A surface of aromatic and aliphatic side chains, bordered by polar groups, poses a chemical problem: a binder must cover the nonpolar part without leaving polar atoms buried and unpaired. Here that surface was a patch of helices and loops on an antirestriction protein from an unclassified Paraburkholderia, and the binder was a nanobody. Every structure, and every gain or loss described, was a computed estimate rather than a measurement.

Target sequence: MARKKPAGIVAKLVPESRRLRFLPKMLGKFLWPVAENLVYSCAAKLSPEYAHGAWNFYELSNGSFYLAPRAPERMTLRIEGNQFDSTMSADAAGITISLFVLNRLIWTIHEQGGNYDPQVEQYYALREYAKQHAEGGLILRAID

Starting nanobody, the first working design: EVQLVESGGGLVQAGGSLRLSCVASGIDLSKHLFAWYRQPPGNERDWVATIMGDLTAYADSVKGRFTVSRDNAKNTLYLQMNSLEPEDTATYYCWDANSEIWGQGTLVTVSS

Predicted structure:
Amino acid sequence: MARKKPAGIVAKLVPESRRLRFLPKMLGKFLWPVAENLVYSCAAKLSPEYAHGAWNFYELSNGSFYLAPRAPERMTLRIEGNQFDSTMSADAAGITISLFVLNRLIWTIHEQGGNYDPQVEQYYALREYAKQHAEGGLILRAID
Amino acid sequence: EVQLVESGGGLVQAGGSLRLSCVASGIDLSKHLFAWYRQPPGNERDWVATIMGDLTAYADSVKGRFTVSRDNAKNTLYLQMNSLEPEDTATYYCWDANSEIWGQGTLVTVSS
Repeated sequence: MARKKPAGIVAKLVPESRRLRFLPKMLGKFLWPVAENLVYSCAAKLSPEYAHGAWNFYELSNGSFYLAPRAPERMTLRIEGNQFDSTMSADAAGITISLFVLNRLIWTIHEQGGNYDPQVEQYYALREYAKQHAEGGLILRAID
Repeated sequence: EVQLVESGGGLVQAGGSLRLSCVASGIDLSKHLFAWYRQPPGNERDWVATIMGDLTAYADSVKGRFTVSRDNAKNTLYLQMNSLEPEDTATYYCWDANSEIWGQGTLVTVSS
């Protein structure tokens, strides 16, 4: 019996011509530089294979986004708080790192009396994409 | 009423240093999100630095030369600018993200 295929969330690679305006569009003029810095520092903290190279930016059809390293093709993430130590694609690692960063922004904005509602929406929209991802089990376990 | 007042701008030779101040009133600076922007002559306002809680971030053009900080007892935000270059010439603004209020700006001119 064939199940009705649910409408999927589509990830679109942000082309080079739009990169400078992408993070400001998604996060606003204030948050985008902090978010980008957190992505790189989080990658360095969680993964010994992180090579400090270029990253791809992805816009999701449900209004969220994520960043993922272009290399290496596979990365080990080690997250002691969740007792997680597994290898995944760079794409899945990027989604995981982006979820951690959005969560960090939410809590910092909350502690500073700001409006964190847009970031909560982005967090859960990205988490919905993670559920449909081929490595969704690994991603969700990493952020648990 | 929220008010931000910048000061500390002026004329400085290339390679020199300046510290800008932004005094806040009507808010508790320790509980707000702040950024420094600059507007070079004839150009748009560009982001320089952000401070939010214990997190900071800097534009690539100023990394390693500029440092943002704050003194909560004086309700004052600072921008320490070292190794200044002529391209740093601009009016510098502090901005409170929570209230979306800008200061009046302070002019920095870096001569070669």

Numbering runs sequentially along each chain rather than following an antibody scheme. All swaps were made in the nanobody.

## Candidate 1

With L33F and L55A, predicted affinity sank far below the working design's. Leu33 in CDR1 had rested against target Phe30 and Gln112, and Leu55 in CDR2 against target Val34, Leu38, Arg104 and Thr108. The variant had no reliable placement. Alanine may have left too much surface uncovered, but the swaps could not be judged separately.

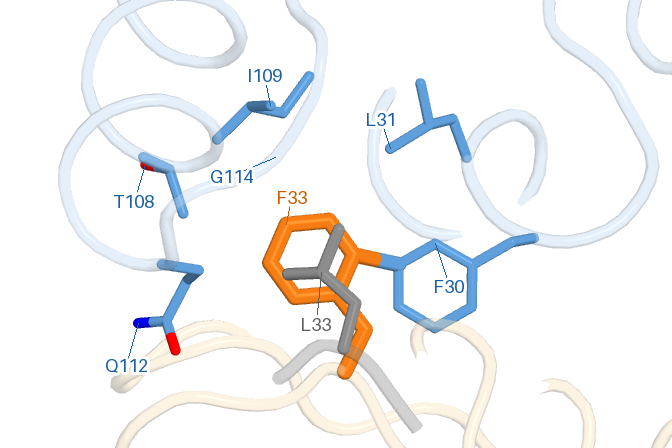
L33F near target Phe30, Ile109 and Gln112, with the old side chain gray, the new one orange and target residues blue. Each close-up shows one of several predicted models, with close polar atoms joined by dashes; some don't hold up in repeat predictions, and the text doesn't count them.

## Candidate 2

The prediction for S30R with D54L was that binding fell sharply. Ser30 in CDR1 had only grazed target Gln112, while Asp54 in CDR2 had formed a salt bridge with target Arg104. Leucine could not preserve that pairing, and arginine added bulk and charge. Without a dependable model of the complex, the cause remained open.

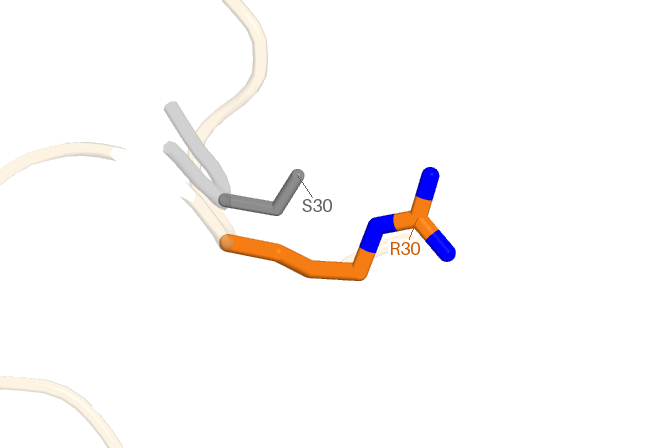
S30R, with no target residue near enough to be drawn.

## Candidate 3

For T50V, L55F and N98E, the computed affinity showed a steep decline. Thr50 in CDR2 had touched target Phe30 and Val34, and Asn98 in CDR3 had hydrogen-bonded to the backbone of target Gln112 and Gly113. Glutamate lacks asparagine's amide donor, and phenylalanine may have crowded Leu55's spot, though no credible pose emerged to check either idea.

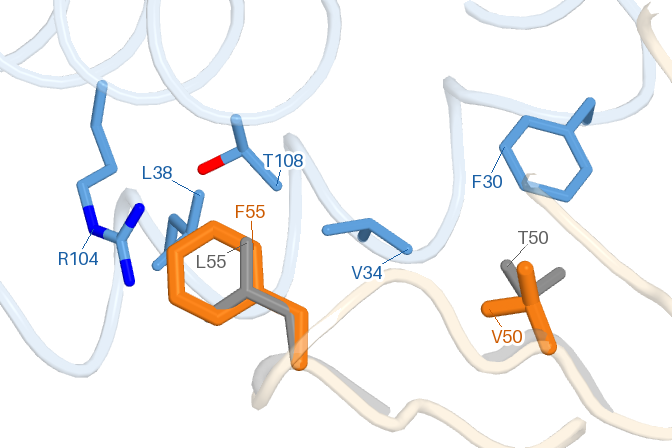
L55F and T50V laid onto the earlier pose, near target Phe30, Val34, Leu38 and Arg104.

## Candidate 4

The variant carrying K31N, T50W and G53K was predicted to bind far more weakly than the working design. Lys31 in CDR1 and Gly53 in CDR2 had merely brushed the target around Gln112. No convincing complex was found, perhaps because tryptophan was too large for the space beside target Phe30 and Val34, although the other swaps could have contributed.

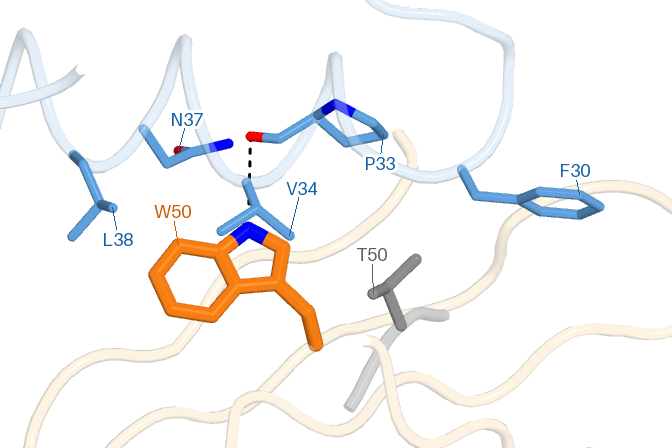
T50W beside target Phe30, Pro33, Val34 and Asn37.

## Candidate 5

The call for L33F, L55E and A97S was a large drop in predicted binding. Ala97 in CDR3 had lain against target Phe30, and Leu55 against a partly nonpolar patch. Polar replacements might have been costly to bury, even with target Arg104 nearby to pair with glutamate. The pose was too uncertain to tell, and the starting nanobody remained the working design.

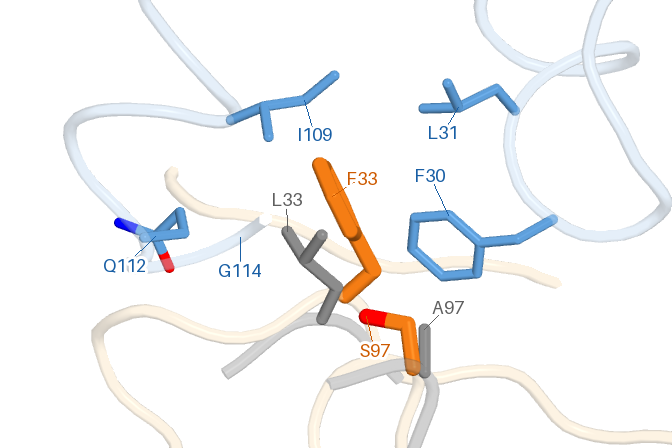
L33F and A97S laid onto the earlier pose, near target Phe30, Ile109 and Gln112.

## Candidate 6

For T50K alone, computed affinity improved on the working design. Threonine had touched target Phe30 and Val34. Lysine lay along Phe30 and Pro33 and hydrogen-bonded to the backbone of target Lys29 and Phe30. Its length plausibly let the hydrocarbon stem cover nonpolar surface while the amine reached carbonyl oxygens.

The backbones of binder Ser30 and Gly53 also gained hydrogen bonds to target Gln112. Binder Met52 traded target Val34 for Ile109, and binder Ala35 left target Phe30. T50K was carried forward.

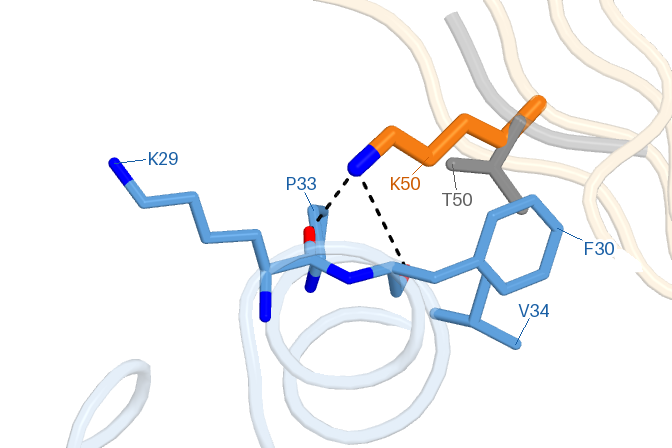
T50K beside target Lys29, Phe30, Pro33 and Val34.

## Candidate 7

With L33F, K50G and D54S, expected affinity rose above the working design's. Phe33 added target Ile109 to leucine's contacts. Gly50 gave up lysine's hydrogen bonds and only skimmed target Val34, while Ser54 lost the salt bridge to target Arg104.

The pose shifted, bringing binder Trp47 onto target Val34, Trp95 onto target Lys29, and Lys63 into a hydrogen bond with target Ser41. Backbone hydrogen bonds from binder Gly53 and Thr56 disappeared, and Leu55 left target Val34. The new seating may have outweighed these losses, and the salt bridge appeared dispensable. All three swaps were kept.

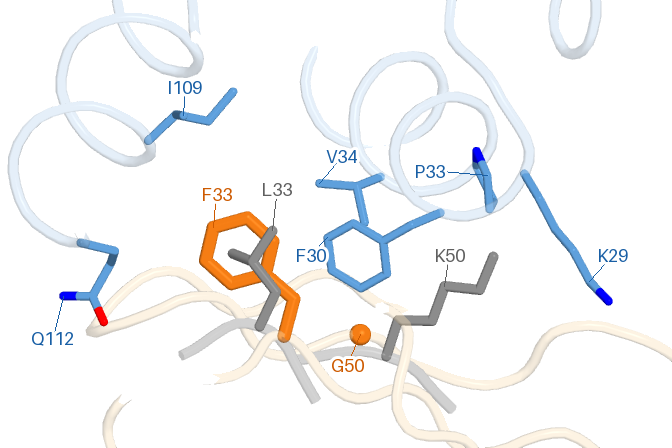
L33F and K50G near target Phe30, Val34, Ile109 and Gln112.

## Candidate 8

Predicted binding went far down with G50W, Y58R and W95R. Tyr58 in CDR2 had scarcely reached target Asn37, but Trp95 in CDR3 had covered target Lys29 and Phe30. Arginine there replaced an aromatic face with positive charge near a lysine, and tryptophan again brought bulk to position 50. Either might explain the lack of a trustworthy pose.

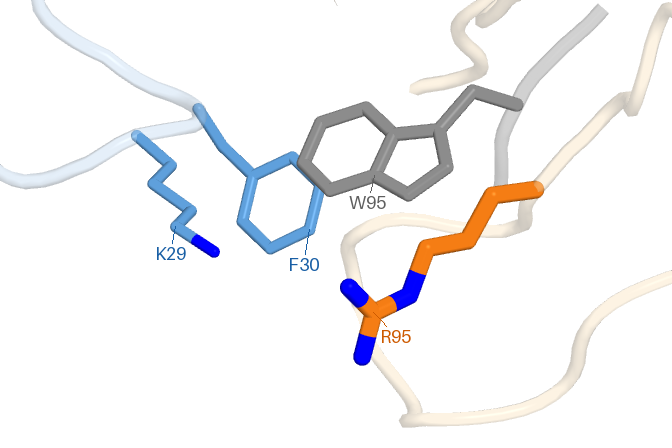
W95R beside target Lys29 and Phe30.

## Candidate 9

For L29V, F33L and L55R, the modelled affinity declined steeply. Leu29 in CDR1 had made no lasting target contact, Phe33 had met target Phe30, Ile109 and Gln112, and Leu55 had met target Leu38, Arg104 and Thr108. Repulsion between the new arginine and Arg104 was conceivable, but no reliable complex supported that reading.

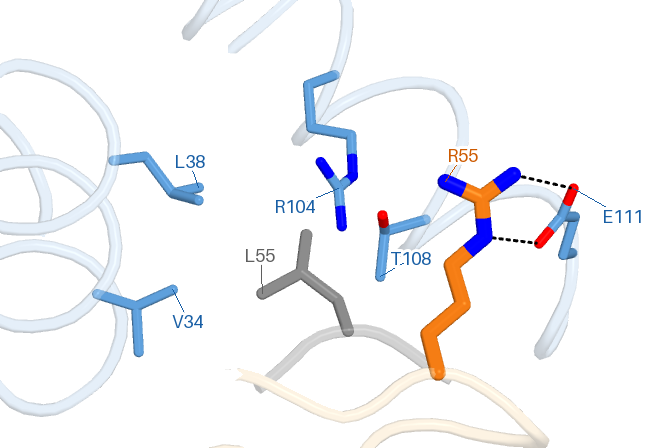
L55R near target Leu38, Arg104, Thr108 and Glu111.

## Candidate 10

The variant with F33L, G50I and A57L had a predicted affinity above the working design's. Leu33 retained target Phe30 and Gln112 but lost Ile109. Ile50 met target Phe30, Pro33 and Val34, filling space that glycine had left. Leu57 in CDR2 extended alanine's contact with Val34 to target Pro33 and Asn37. Branched hydrocarbons seemed well matched to this nonpolar stretch, though the credit could not be divided.

Binder Ala35 regained target Phe30, and framework Tyr37 leaned on target Lys29 and hydrogen-bonded to its backbone. Binder Trp47 left target Val34, and Leu55 left target Leu38 and Arg104. This became the working design.

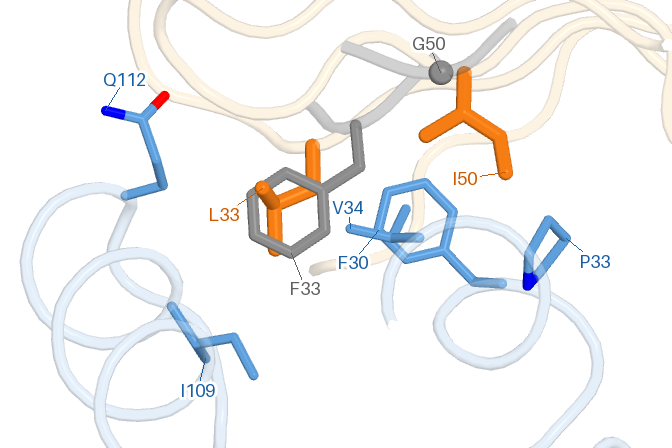
F33L and G50I near target Phe30, Pro33, Val34 and Gln112.

## Candidate 11

The prediction for I50T was that binding dropped sharply. Threonine kept target Phe30 and Val34 but no longer reached Pro33. Binder Leu57 also lost that proline, and binder Trp47 lost target Trp32. The shorter, more polar side chain apparently loosened its neighbours' fit as well as its own.

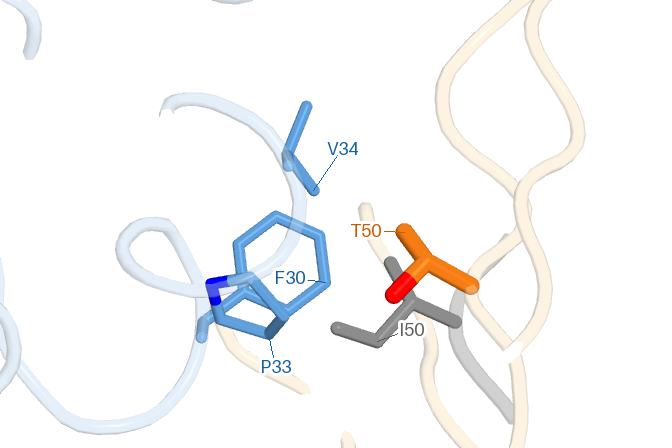
I50T beside target Phe30, Pro33 and Val34.

## Candidate 12

For F34L, I50T and L57A, computed affinity fell far short of the working design's. Position 34 in CDR1 lost its faint touch on target Phe30, Thr50 held only target Val34, and Ala57 lost target Pro33. Binder Ala35 and Met52 came off Phe30, and Met52 off target Ile109, although Leu55 recovered target Leu38. Since I50T alone had been predicted to cost heavily, the other swaps' roles were unclear.

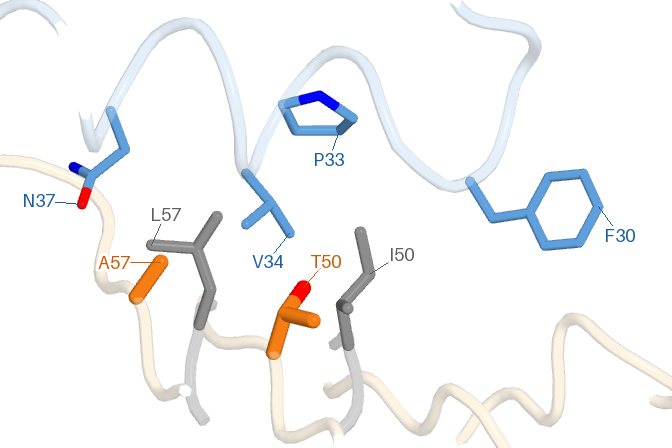
L57A and I50T near target Phe30, Pro33, Val34 and Asn37.

## Candidate 13

With F34M and W95Y, modelled affinity climbed above the working design's. Met34, like phenylalanine, only grazed target Phe30, and Tyr95, like tryptophan, lay against target Lys29 and Phe30. An aromatic face thus remained at position 95, but the unchanged contacts did not explain the gain. Both swaps were carried forward.

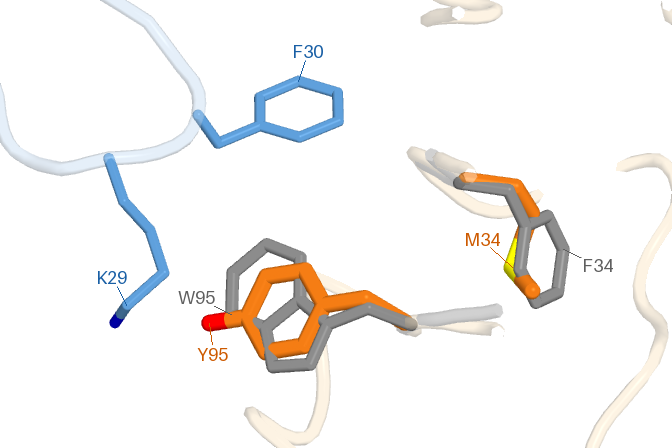
W95Y and F34M near target Lys29 and Phe30.

## Candidate 14

The call for I50D was a large fall in predicted binding. Isoleucine had nestled among target Phe30, Pro33 and Val34, whereas the aspartate variant had no dependable pose. A short carboxylate would probably shed water there without finding a partner. Lysine's charge, by contrast, had been able to reach backbone oxygens.

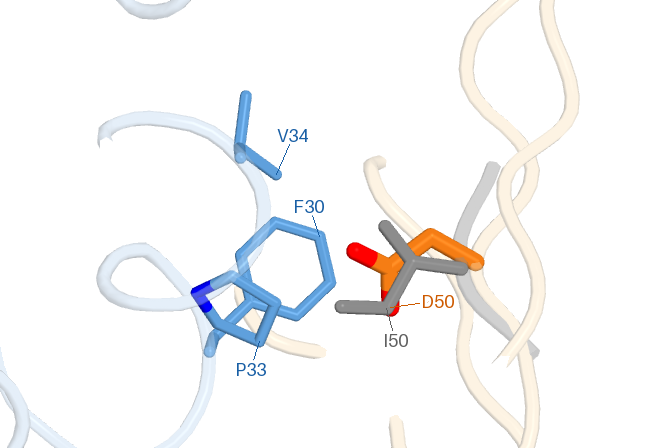
I50D laid onto the earlier pose, beside target Phe30, Pro33 and Val34.

## Candidate 15

For N98P, computed affinity declined steeply. Proline still touched target Gln112, but asparagine's hydrogen bonds to the backbone of Gln112 and Gly113 were gone. Binder Leu33 also lost a contact it had by then regained with target Ile109, and Met52 left target Phe30 and Leu31. Proline cannot donate a hydrogen bond, and its rigid ring may also have bent CDR3.

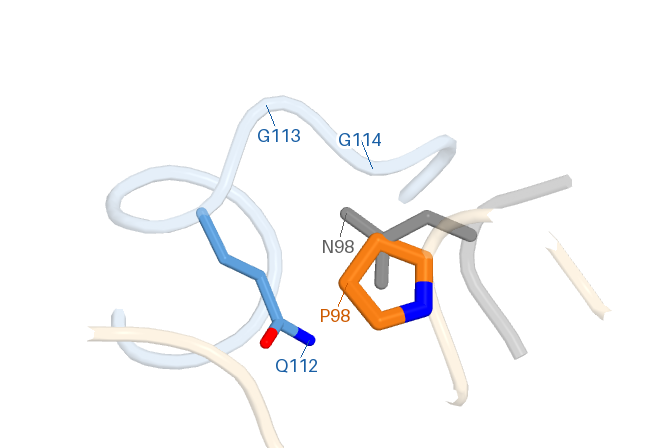
N98P beside target Gln112, Gly113 and Gly114.

## Candidate 16

The N98D variant's predicted affinity sank far below the working design's. Aspartate lost the same backbone hydrogen bonds and hardly reached target Gln112, while binder Leu33 again left target Ile109. Because aspartate is nearly asparagine's shape, the result suggested that the neutral amide and its donor group mattered more than size.

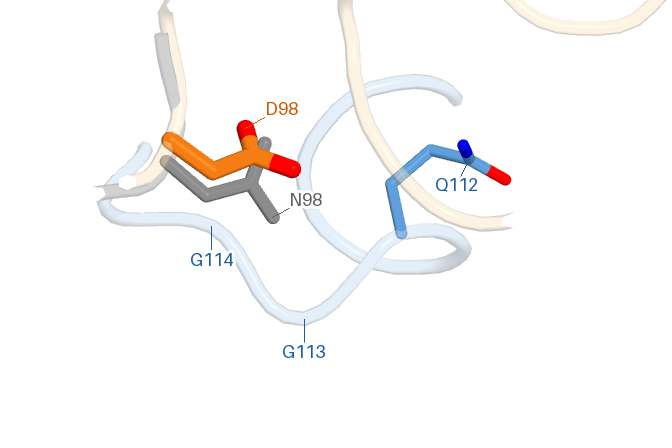
N98D beside target Gln112, Gly113 and Gly114.

## What the target asked of a binder

Candidate 13 was the best design overall, with a confidently modelled interface and predicted binding far better than the start's. Its net swaps were F34M, T50I, D54S, A57L and W95Y.

Final sequence: EVQLVESGGGLVQAGGSLRLSCVASGIDLSKHLMAWYRQPPGNERDWVAIIMGSLTLYADSVKGRFTVSRDNAKNTLYLQMNSLEPEDTATYYCYDANSEIWGQGTLVTVSS

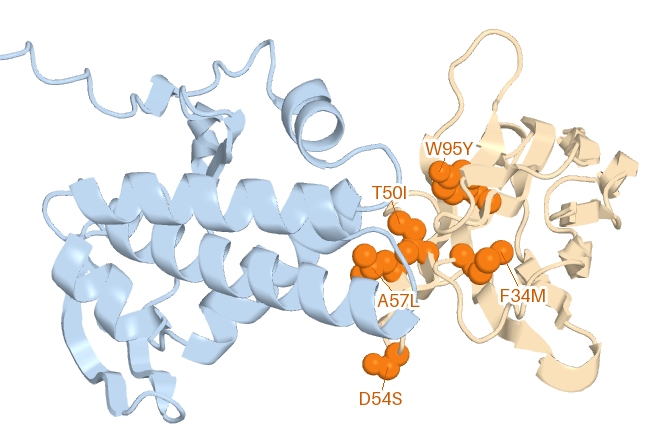
The whole final complex, with the target pale blue, the binder pale orange and side chains that differ from the start as orange spheres.

The predictions favored surrounding target Phe30 with nonpolar surface, supplied by binder Leu33, Ala35, Ile50, Met52, Tyr95 and Ala97. Position 50 did best as isoleucine, joining Leu57 over target Pro33 and Val34, while framework Trp47 covered target Trp32 and Pro33. Flexible Met52, never swapped, also reached target Leu31, Val34, Leu105, Thr108 and Ile109. At the edges, the models favored the aromatic rings of binder Tyr37, Tyr95 and Trp102 against target Lys29, and asparagine at 98 to hydrogen-bond with the backbone of target Gln112 and Gly113.

The clearest things to avoid, according to the predictions, were threonine or aspartate at 50 and proline or aspartate at 98. Tryptophan at 50, arginine at 95 and replacements for Leu55 also fared poorly, but only alongside other swaps, so those cautions were less certain.